# Designing an antibody against a Cytophagales plasmid stabilization protein

The surface this antibody Fv covers is a patch of strands and loops, with charged, polar and hydrophobic side chains lying close together. It belongs to a plasmid stabilization system protein from Cytophagales. All structures and binding changes described here are computational predictions, not laboratory measurements.

Target sequence: MNLIWEPDAKEDVRLIYAQLYDHSPALADDWSDELEKKVTTLLNFPEMGRLVPELQIRFIREVFVRRFRLVYQYQDNVVRVLAIRPMGRPLGKI

Starting antibody: VH: QVQLVQSGAEVKKPGASVKVSCKASGYTFTDRVMHWVRQAPGQGLEWIGYINAGNGETYYNQKFKNRVTMTRDTSTSTAYMELSRLRSEDTAVYYCAREMGPVYERPSGFDIWGQGTTLTVSS VL: DIQMTQSPSSLSASVGDRVTITCKASQSVSLLGKNYLNWYQQKPGKAPKLLIYAASKLDSGVPSRFSGSGSGTDFTLTISPVQAEDFATYYCQQSLKLPHTFGAGTKLELK

A model of the two together, with the target as the first chain:
């Protein structure tokens, strides 16, 4: 099972962590720990995510890390993280 | 040999339900996605939904919202489609069809089809 | 939903002819360099048979006289040369977005 982070998704992690850190370093660290745990679980169970309602593409799924959507593609034994987006706002371009 | 064998023809009255079976053989049933497709007399093909035979996950065409249920029995390698509150417009041949390739690969065509189950809904 | 428009709805051909059938999708059915477009053949009273997947790849056992091409929204199926066993109805189908959708079909008849 291979894990690939798209460049835009790496930038999403950086920006979210920085935003949380400005509020509280402990919150940023807790979120980062939960993200790491979720990704580890995802590599073992890549079909655990639900379809992204906005897309309706069977191989593009999402899981939640706190109030964030982790959008990923699972195809050909590869988990590819496409984006991380806040819940409750439009998904935007992936 | 890979094959899908469906249950026999059904005649139903409006308001009834039907449950069609599709028994798979010759491949690992739980590795694949099973689709259901229907064809009204003289008409084209209409996709109803799918079931992941491994984990049981389903997705239904909203056209059949709240009237269709897809299940499977992994011990008998059999997929089922139940359609409720039948109408005369549901008169069609119903097919099960296996998706090409393992469930974790990209979606592709339907490479193996059942022989079809004729459903007639009339008063 | 992605609508699939086939043309023509029917055509007549003789054995030995070259036939081209088109399929247009209302939205792109291509993603990340891959085409989610399939072609099926159906004879009266029979289940559909897969001919081509991924727009251009022949299913196992399908004769090389069948070929597919296209990307995005525009796709074609070509039969050359047409054989007696090729008189049937042909359907395109997209497998990118849910619900999956079929074209209305193209009937190929003996002239």
């Amino acid at each position: 099972m291979n894990l690939i982070w798209e460049p835009d998704a790496k930038e999403d992690v950086r920006l979210i962590y920085a935003q949380l850190y400005d509020h509280s370093p402990a919150l940023a660290d807790d979120w980062s720990d939960e993200l790491e745990k979720k990704v580890t679980t995802l590599l073992n169970f890549p079909e655990m995510g639900r379809l992204v309602p906005e897309l309706q593409i069977r191989f593009i799924r999402e899981v939640f890390v706190r109030r964030f959507r982790l959008v990923y593609q699972y195809q050909d034994n590869v988990v590819r993280v496409l984006a991380i987006r806040p819940m409750g706002r439009p998904l935007g371009k992936i | 040999q890979v094959q899908l064998v469906q249950s026999g023809a059904e005649v139903k009255k409006p308001g009834a339900s039907v449950k069609v079976s599709c028994k798979a053989s010759g491949y690992t049933f739980t590795d694949r996605v099973m689709h259901w497709v229907r064809q009204a007399p003289g008409q084209g093909l209409e996709w109803i939904g799918y079931i992941n035979a491994g984990n049981g996950e389903t997705y239904y065409n909203q056209k059949f919202k709240n009237r269709v249920t897809m299940t499977r029995d992994t011990s008998t390698s059999t997929a089922y489609m139940e359609l409720s509150r039948l109408r005369s417009e549901d008169t069609a041949v119903y097919y099960c069809a296996r998706e090409m390739g393992p469930v974790y690969e990209r979606p592709s065509g339907f490479d193996i089809w059942g022989q079809g189950t004729t459903l007639t809904v009339s008063s | 939903d992605i609508q699939m428009t086939q043309s023509p709805s029917s055509l007549s051909a003789s054995v030995g002819d070259r036939v081209t059938i088109t399929c247009k999708a209302s939205q792109s059915v291509s993603l990340l360099g891959k085409n989610y477009l399939n072609w099926y053949q159906q004879k009266p009273g029979k289940a559909p048979k897969l001919l081509i997947y991924a727009a251009s790849k022949l299913d196992s056992g399908v004769p090389s006289r069948f070929s597919g091409s296209g990307s995005g929204t525009d796709f074609t199926l070509t039969i050359s040369p047409v054989q007696a066993e090729d008189f049937a109805t042909y359907y395109c189908q997209q497998s990118l977005k849910l619900p999956h959708t079929f074209g209305a079909g193209t009937k190929l008849e003996l002239k």

Antibody residues are marked VH or VL and numbered sequentially along each chain; all other residues are the target's. Each candidate makes one substitution in the baseline, the best design so far, and is compared with it.

## VH Glu99→Asp

Q: In which direction, if any, does VH Glu99→Asp in CDR-H3 move binding?

A: Predicted binding deteriorates sharply, and the baseline stays. VH Glu99 forms a salt bridge with target Arg58. Aspartate keeps the charge but is one carbon shorter, so it may not reach. The candidate has no reliable bound structure to confirm this.

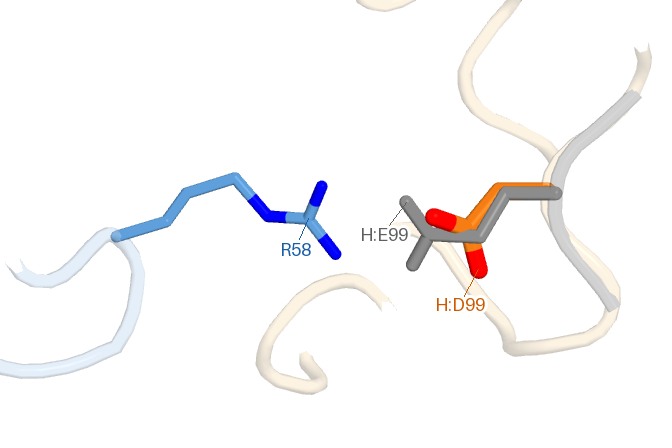
VH Glu99→Asp laid onto the baseline pose, with the old side chain gray, the new one orange and target Arg58 blue. Throughout, dashed lines are the polar contacts of just the one model drawn; only those that persist from model to model count as bonds in the text.

## VL Leu96→Gln

Q: Does VL Leu96→Gln in CDR-L3 give better affinity than the baseline has?

A: No, predicted affinity is far poorer, so leucine stays. It rests against target Ile57 and Phe59, a hydrophobic surface that probably suits a polar amide badly. Glutamine's own contacts are unknown, as the candidate cannot be placed with confidence.

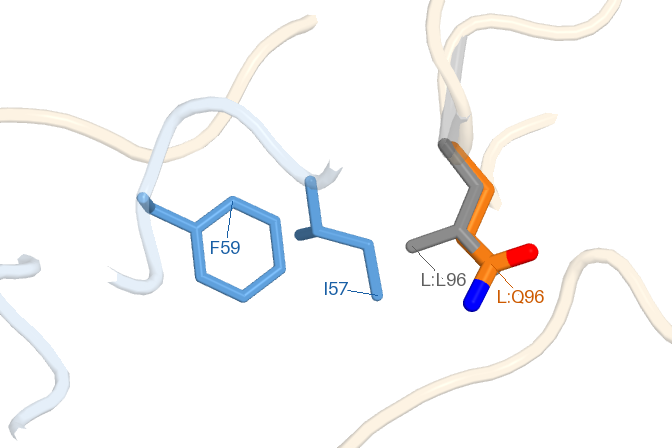
VL Leu96→Gln laid onto the baseline pose, beside target Ile57 and Phe59.

## VL His100→Tyr

Q: How does binding shift, if at all, with VL His100→Tyr in CDR-L3?

A: It shifts upward in the prediction, and this candidate becomes the baseline. Histidine makes no consistent contact, whereas tyrosine hydrogen-bonds to target Arg58. Its longer reach plausibly brings a hydroxyl within range of the arginine.

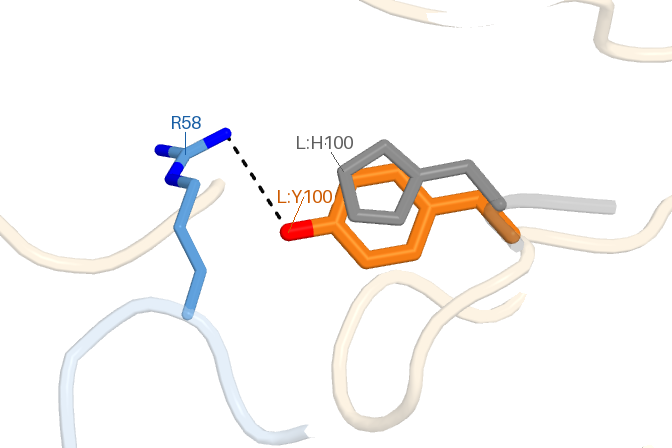
VL His100→Tyr with target Arg58.

## VL Tyr36→Glu

Q: Is VL Tyr36→Glu in CDR-L1 worth synthesizing for tighter binding?

A: Probably not; predicted binding looks unchanged, and tyrosine stays. Its ring lies against target Phe59, while glutamate finds no lasting partner. VL Leu31 gains a contact with target Ile57, which may offset the loss.

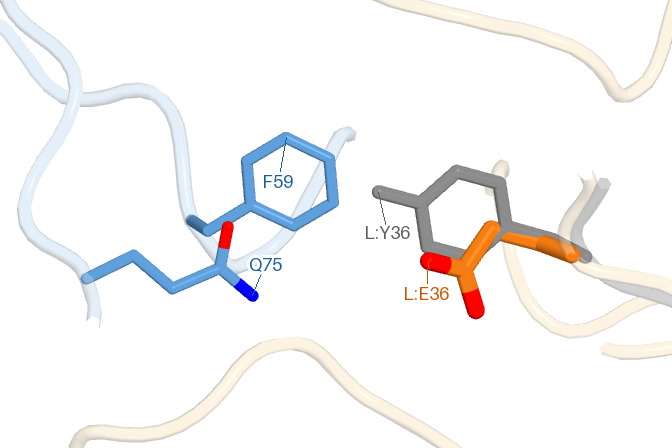
VL Tyr36→Glu with target Phe59 and Gln75.

## VH Glu99→Arg

Q: Does VH Glu99→Arg tighten or loosen the modelled complex?

A: It loosens the modelled complex greatly and is dropped. The substitution replaces the acidic partner of target Arg58 with another positive charge. Repulsion is a likely cause, though no dependable pose emerges. Taken with the aspartate result, this suggests that both charge and length matter.

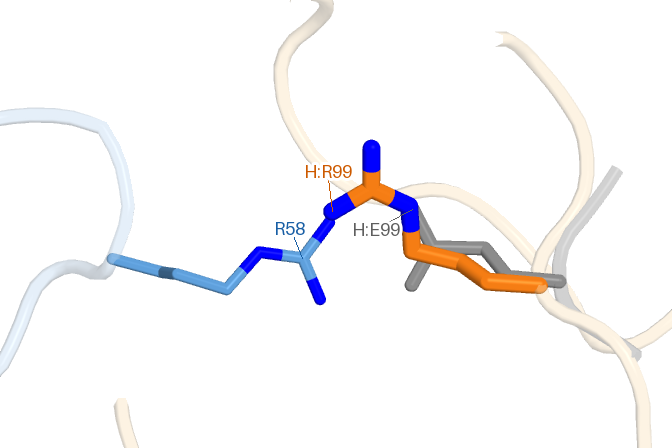
VH Glu99→Arg laid onto the baseline pose, beside target Arg58.

## VH Tyr50→Phe

Q: If the budget covers only candidates that improve binding, does VH Tyr50→Phe in CDR-H2 qualify?

A: It doesn't; predicted binding is about flat, so tyrosine remains. Either ring sits against target Arg58, suggesting that the hydroxyl adds little. VL Leu98 loses its packing against target Gln56 at no evident cost.

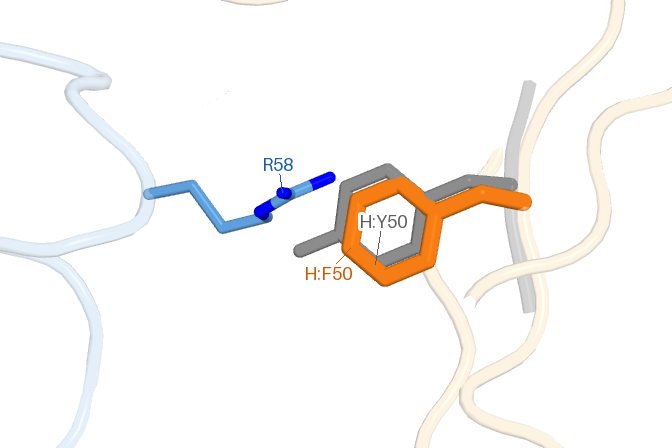
VH Tyr50→Phe with target Arg58.

## VH Tyr104→Thr

Q: Which way, if either, does binding move with VH Tyr104→Thr in CDR-H3?

A: Predicted binding shows no clear change, and the baseline holds. Tyrosine hydrogen-bonds to target Glu47 and leans against both it and Tyr74. Threonine instead makes a backbone-to-backbone hydrogen bond with target Asp76, while VH Arg106 gains contact with target Phe59. These exchanges may roughly balance.

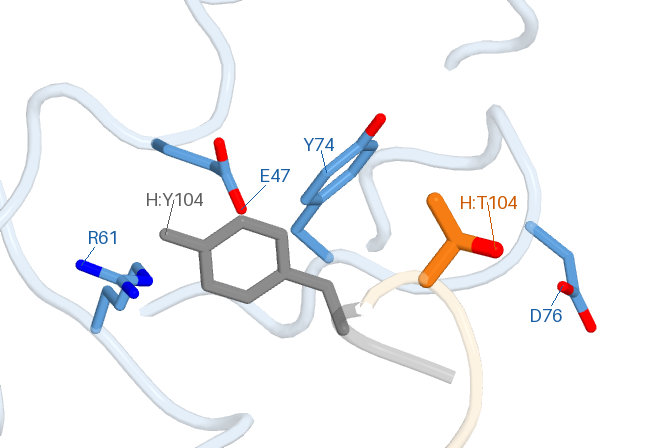
VH Tyr104→Thr with target Glu47, Arg61, Tyr74 and Asp76.

## VH Tyr104→Glu

Q: Does VH Tyr104→Glu offer better affinity than the baseline?

A: No, computed affinity is about equal, and tyrosine is kept. Its contacts with target Glu47 and Tyr74 again give way to a backbone hydrogen bond with Asp76. Such a bond needs no particular side chain, which may explain this position's tolerance.

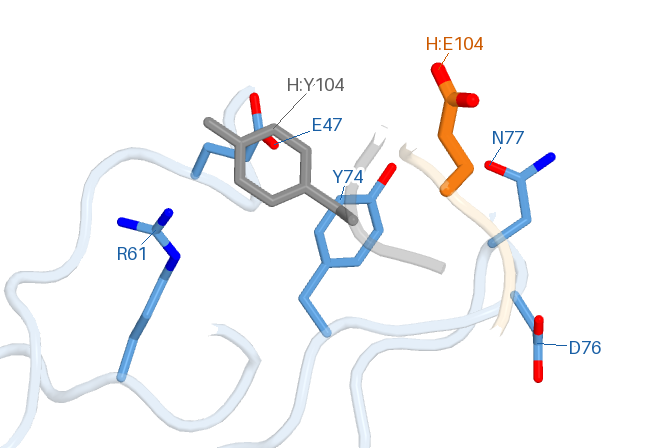
VH Tyr104→Glu with target Glu47, Arg61, Tyr74, Asp76 and Asn77.

## VH Glu105→Ser

Q: What shift in binding, if any, follows VH Glu105→Ser in CDR-H3?

A: Predicted binding shifts upward, making this the new baseline. Glutamate holds a negative charge near target Asp76, whereas small, neutral serine only grazes Arg58, Gln75 and Asp76. Relief of repulsion probably outweighs the accompanying loss of the hydrogen bond between VH Tyr104 and target Glu47.

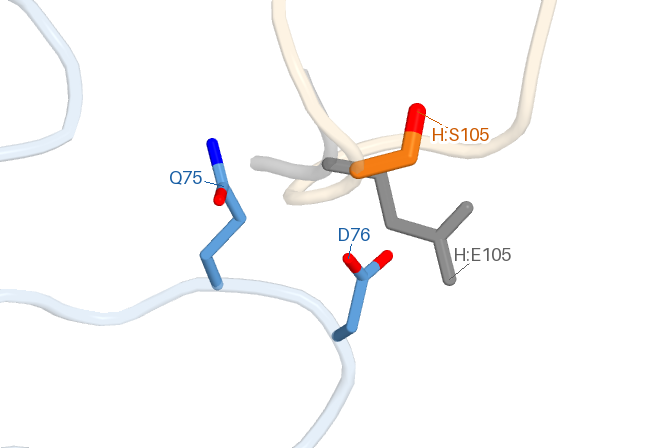
VH Glu105→Ser with target Gln75 and Asp76.

## VL Tyr100→Thr

Q: Is VL Tyr100→Thr worth making if the goal is tighter binding?

A: No, it is predicted to bind worse, so tyrosine stays. Threonine loses the hydrogen bond to target Arg58 and makes no stable contact in return, probably because it is too short. VL Leu98 also stops resting against that arginine.

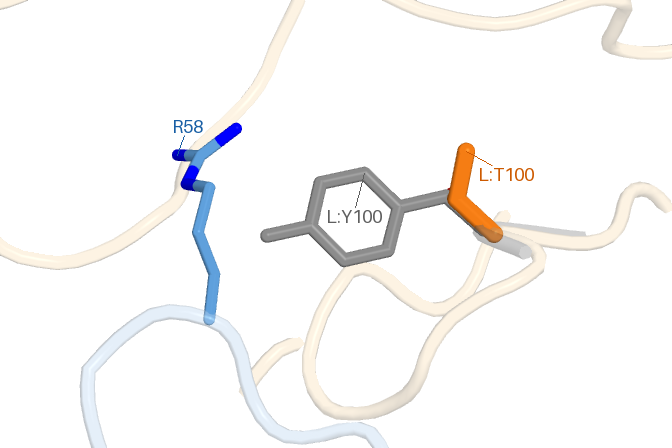
VL Tyr100→Thr with target Arg58.

## VH Tyr59→Trp

Q: Is the complex tighter or looser with VH Tyr59→Trp in CDR-H2?

A: Neither; the modelled complex is about as tight, and the baseline stands. Tyrosine lies against target Leu51 and hydrogen-bonds to Gln56, while the bulkier tryptophan only brushes them. The contacts don't explain why this costs so little.

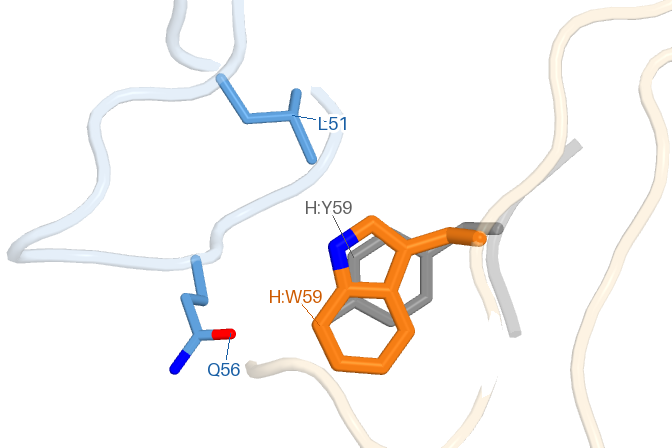
VH Tyr59→Trp with target Leu51 and Gln56.

## VL Leu32→Phe

Q: Does VL Leu32→Phe in CDR-L1 qualify for a budget reserved for improved binders?

A: It qualifies; predicted binding goes up, and phenylalanine joins the baseline. Leucine scarcely reaches target Gln73, but phenylalanine settles against Gln73 and Leu82, both on strands. The larger ring seems to cover surface that leucine leaves open.

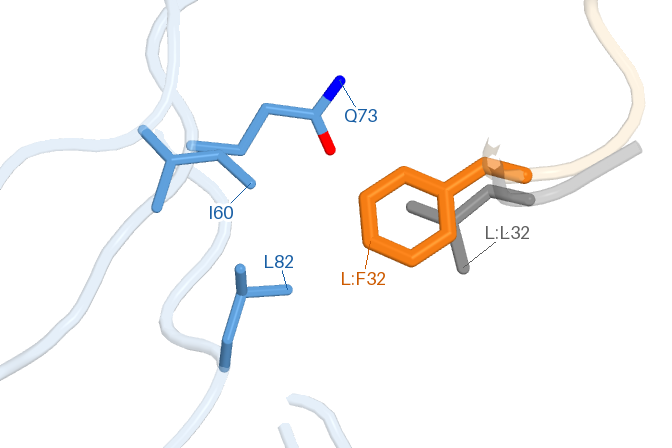
VL Leu32→Phe with target Ile60, Gln73 and Leu82.

## VH Ser105→Val

Q: In which direction, if any, does VH Ser105→Val take binding?

A: Predicted binding deteriorates steeply, so serine stays. Valine skims target Gln75 and Asp76 as serine does, but loses the faint contact with Arg58, while VH Tyr104 regains its hydrogen bond to target Glu47. These changes don't account for so large a drop. A branched, hydrophobic side chain may suit the loop's shape or its polar surroundings poorly.

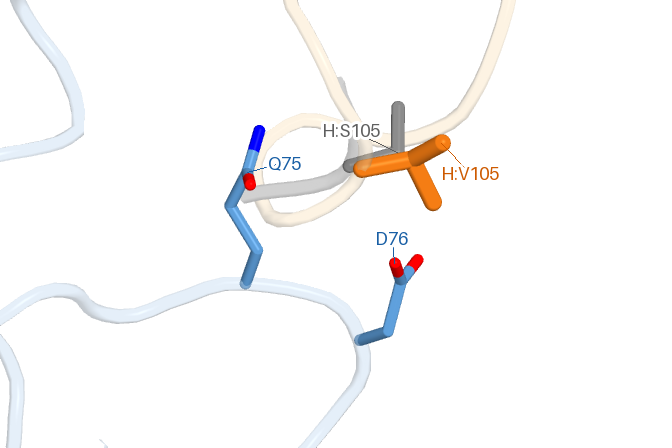
VH Ser105→Val with target Gln75 and Asp76.

## VL Tyr36→Leu

Q: Does VL Tyr36→Leu give higher affinity than the baseline?

A: No, predicted affinity is poorer, and tyrosine is retained. Its packing against target Phe59 dwindles to a light touch with leucine, and VL Tyr100 loses its hydrogen bond to target Arg58. Since glutamate is tolerated here in an earlier baseline, losing the ring cannot be assumed to explain the drop alone.

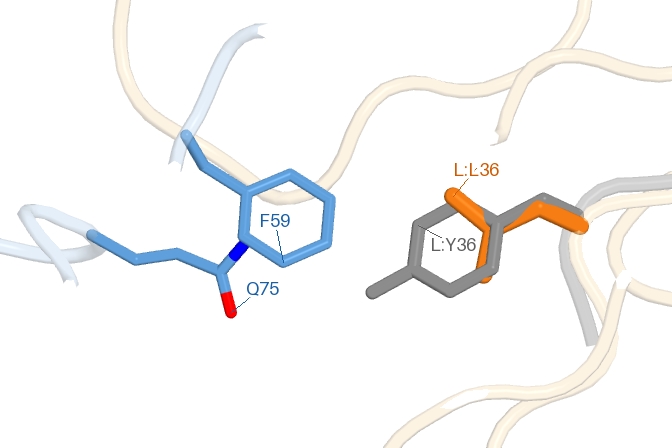
VL Tyr36→Leu with target Phe59 and Gln75.

## VH Val33→Tyr

Q: Does VH Val33→Tyr in CDR-H1 tighten or loosen the complex?

A: It tightens the modelled complex and is carried forward. Valine makes only glancing contact with target Arg58, whereas tyrosine lies against it. Aromatic rings pair well with arginine's flat, positively charged end, which may more than repay the loss of the hydrogen bond from VL Tyr100 to the same residue.

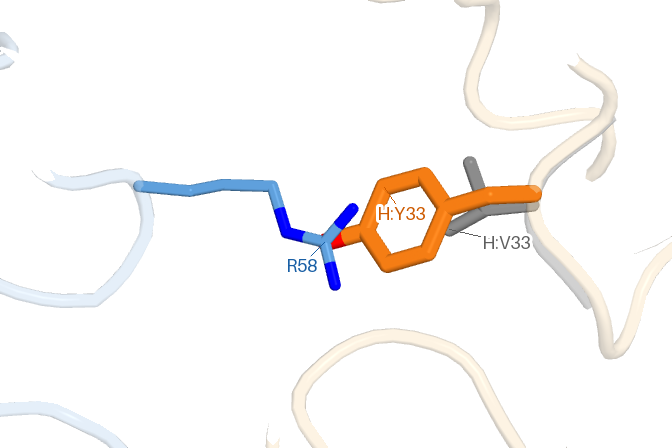
VH Val33→Tyr with target Arg58.

## The resulting design

The best design in the series carries VH Val33→Tyr + VH Glu105→Ser + VL Leu32→Phe + VL His100→Tyr. It is predicted to bind far better than the start, and its interface is modelled with confidence.

Final antibody: VH: QVQLVQSGAEVKKPGASVKVSCKASGYTFTDRYMHWVRQAPGQGLEWIGYINAGNGETYYNQKFKNRVTMTRDTSTSTAYMELSRLRSEDTAVYYCAREMGPVYSRPSGFDIWGQGTTLTVSS VL: DIQMTQSPSSLSASVGDRVTITCKASQSVSLFGKNYLNWYQQKPGKAPKLLIYAASKLDSGVPSRFSGSGSGTDFTLTISPVQAEDFATYYCQQSLKLPYTFGAGTKLELK

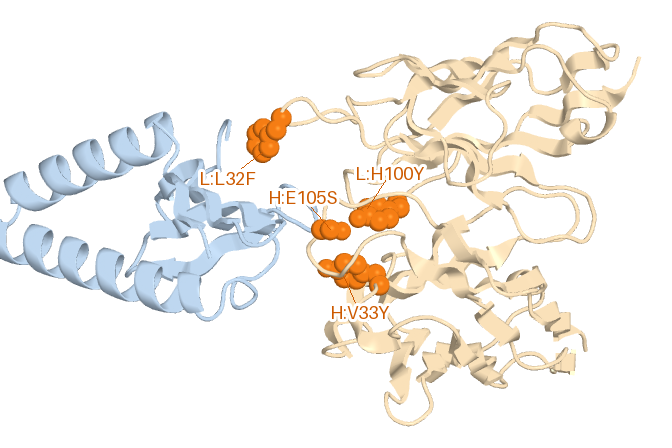
The whole final complex, with the target pale blue, the antibody pale orange and the side chains that differ from the start as orange spheres.

## What this target wants from a binder

The predictions favor surrounding target Arg58, with a salt bridge from VH Glu99 and aromatic rings at VH positions 33 and 50. They also prefer tyrosine to histidine or threonine at VL position 100, although its hydrogen bond is absent from the final model.

Next to that arginine, they favor hydrophobic cover: VL Leu96 against target Ile57 and Phe59, and VL Phe32 reaching target Gln73 and Leu82. VH Pro107, VL Leu31 and VL Tyr36 also meet target Phe59. VH Glu57 forms a salt bridge with target Arg61, and VL Leu98 a backbone hydrogen bond with target Gln56, but no candidate tests those positions.

Near target Asp76, small, neutral serine is favored at VH position 105 over glutamate or valine. VH positions 59 and 104 tolerate the substitutions tried without gaining from them. The predictions argue against shortening VH Glu99 or reversing its charge, putting polar glutamine at VL position 96, and putting leucine at VL position 36.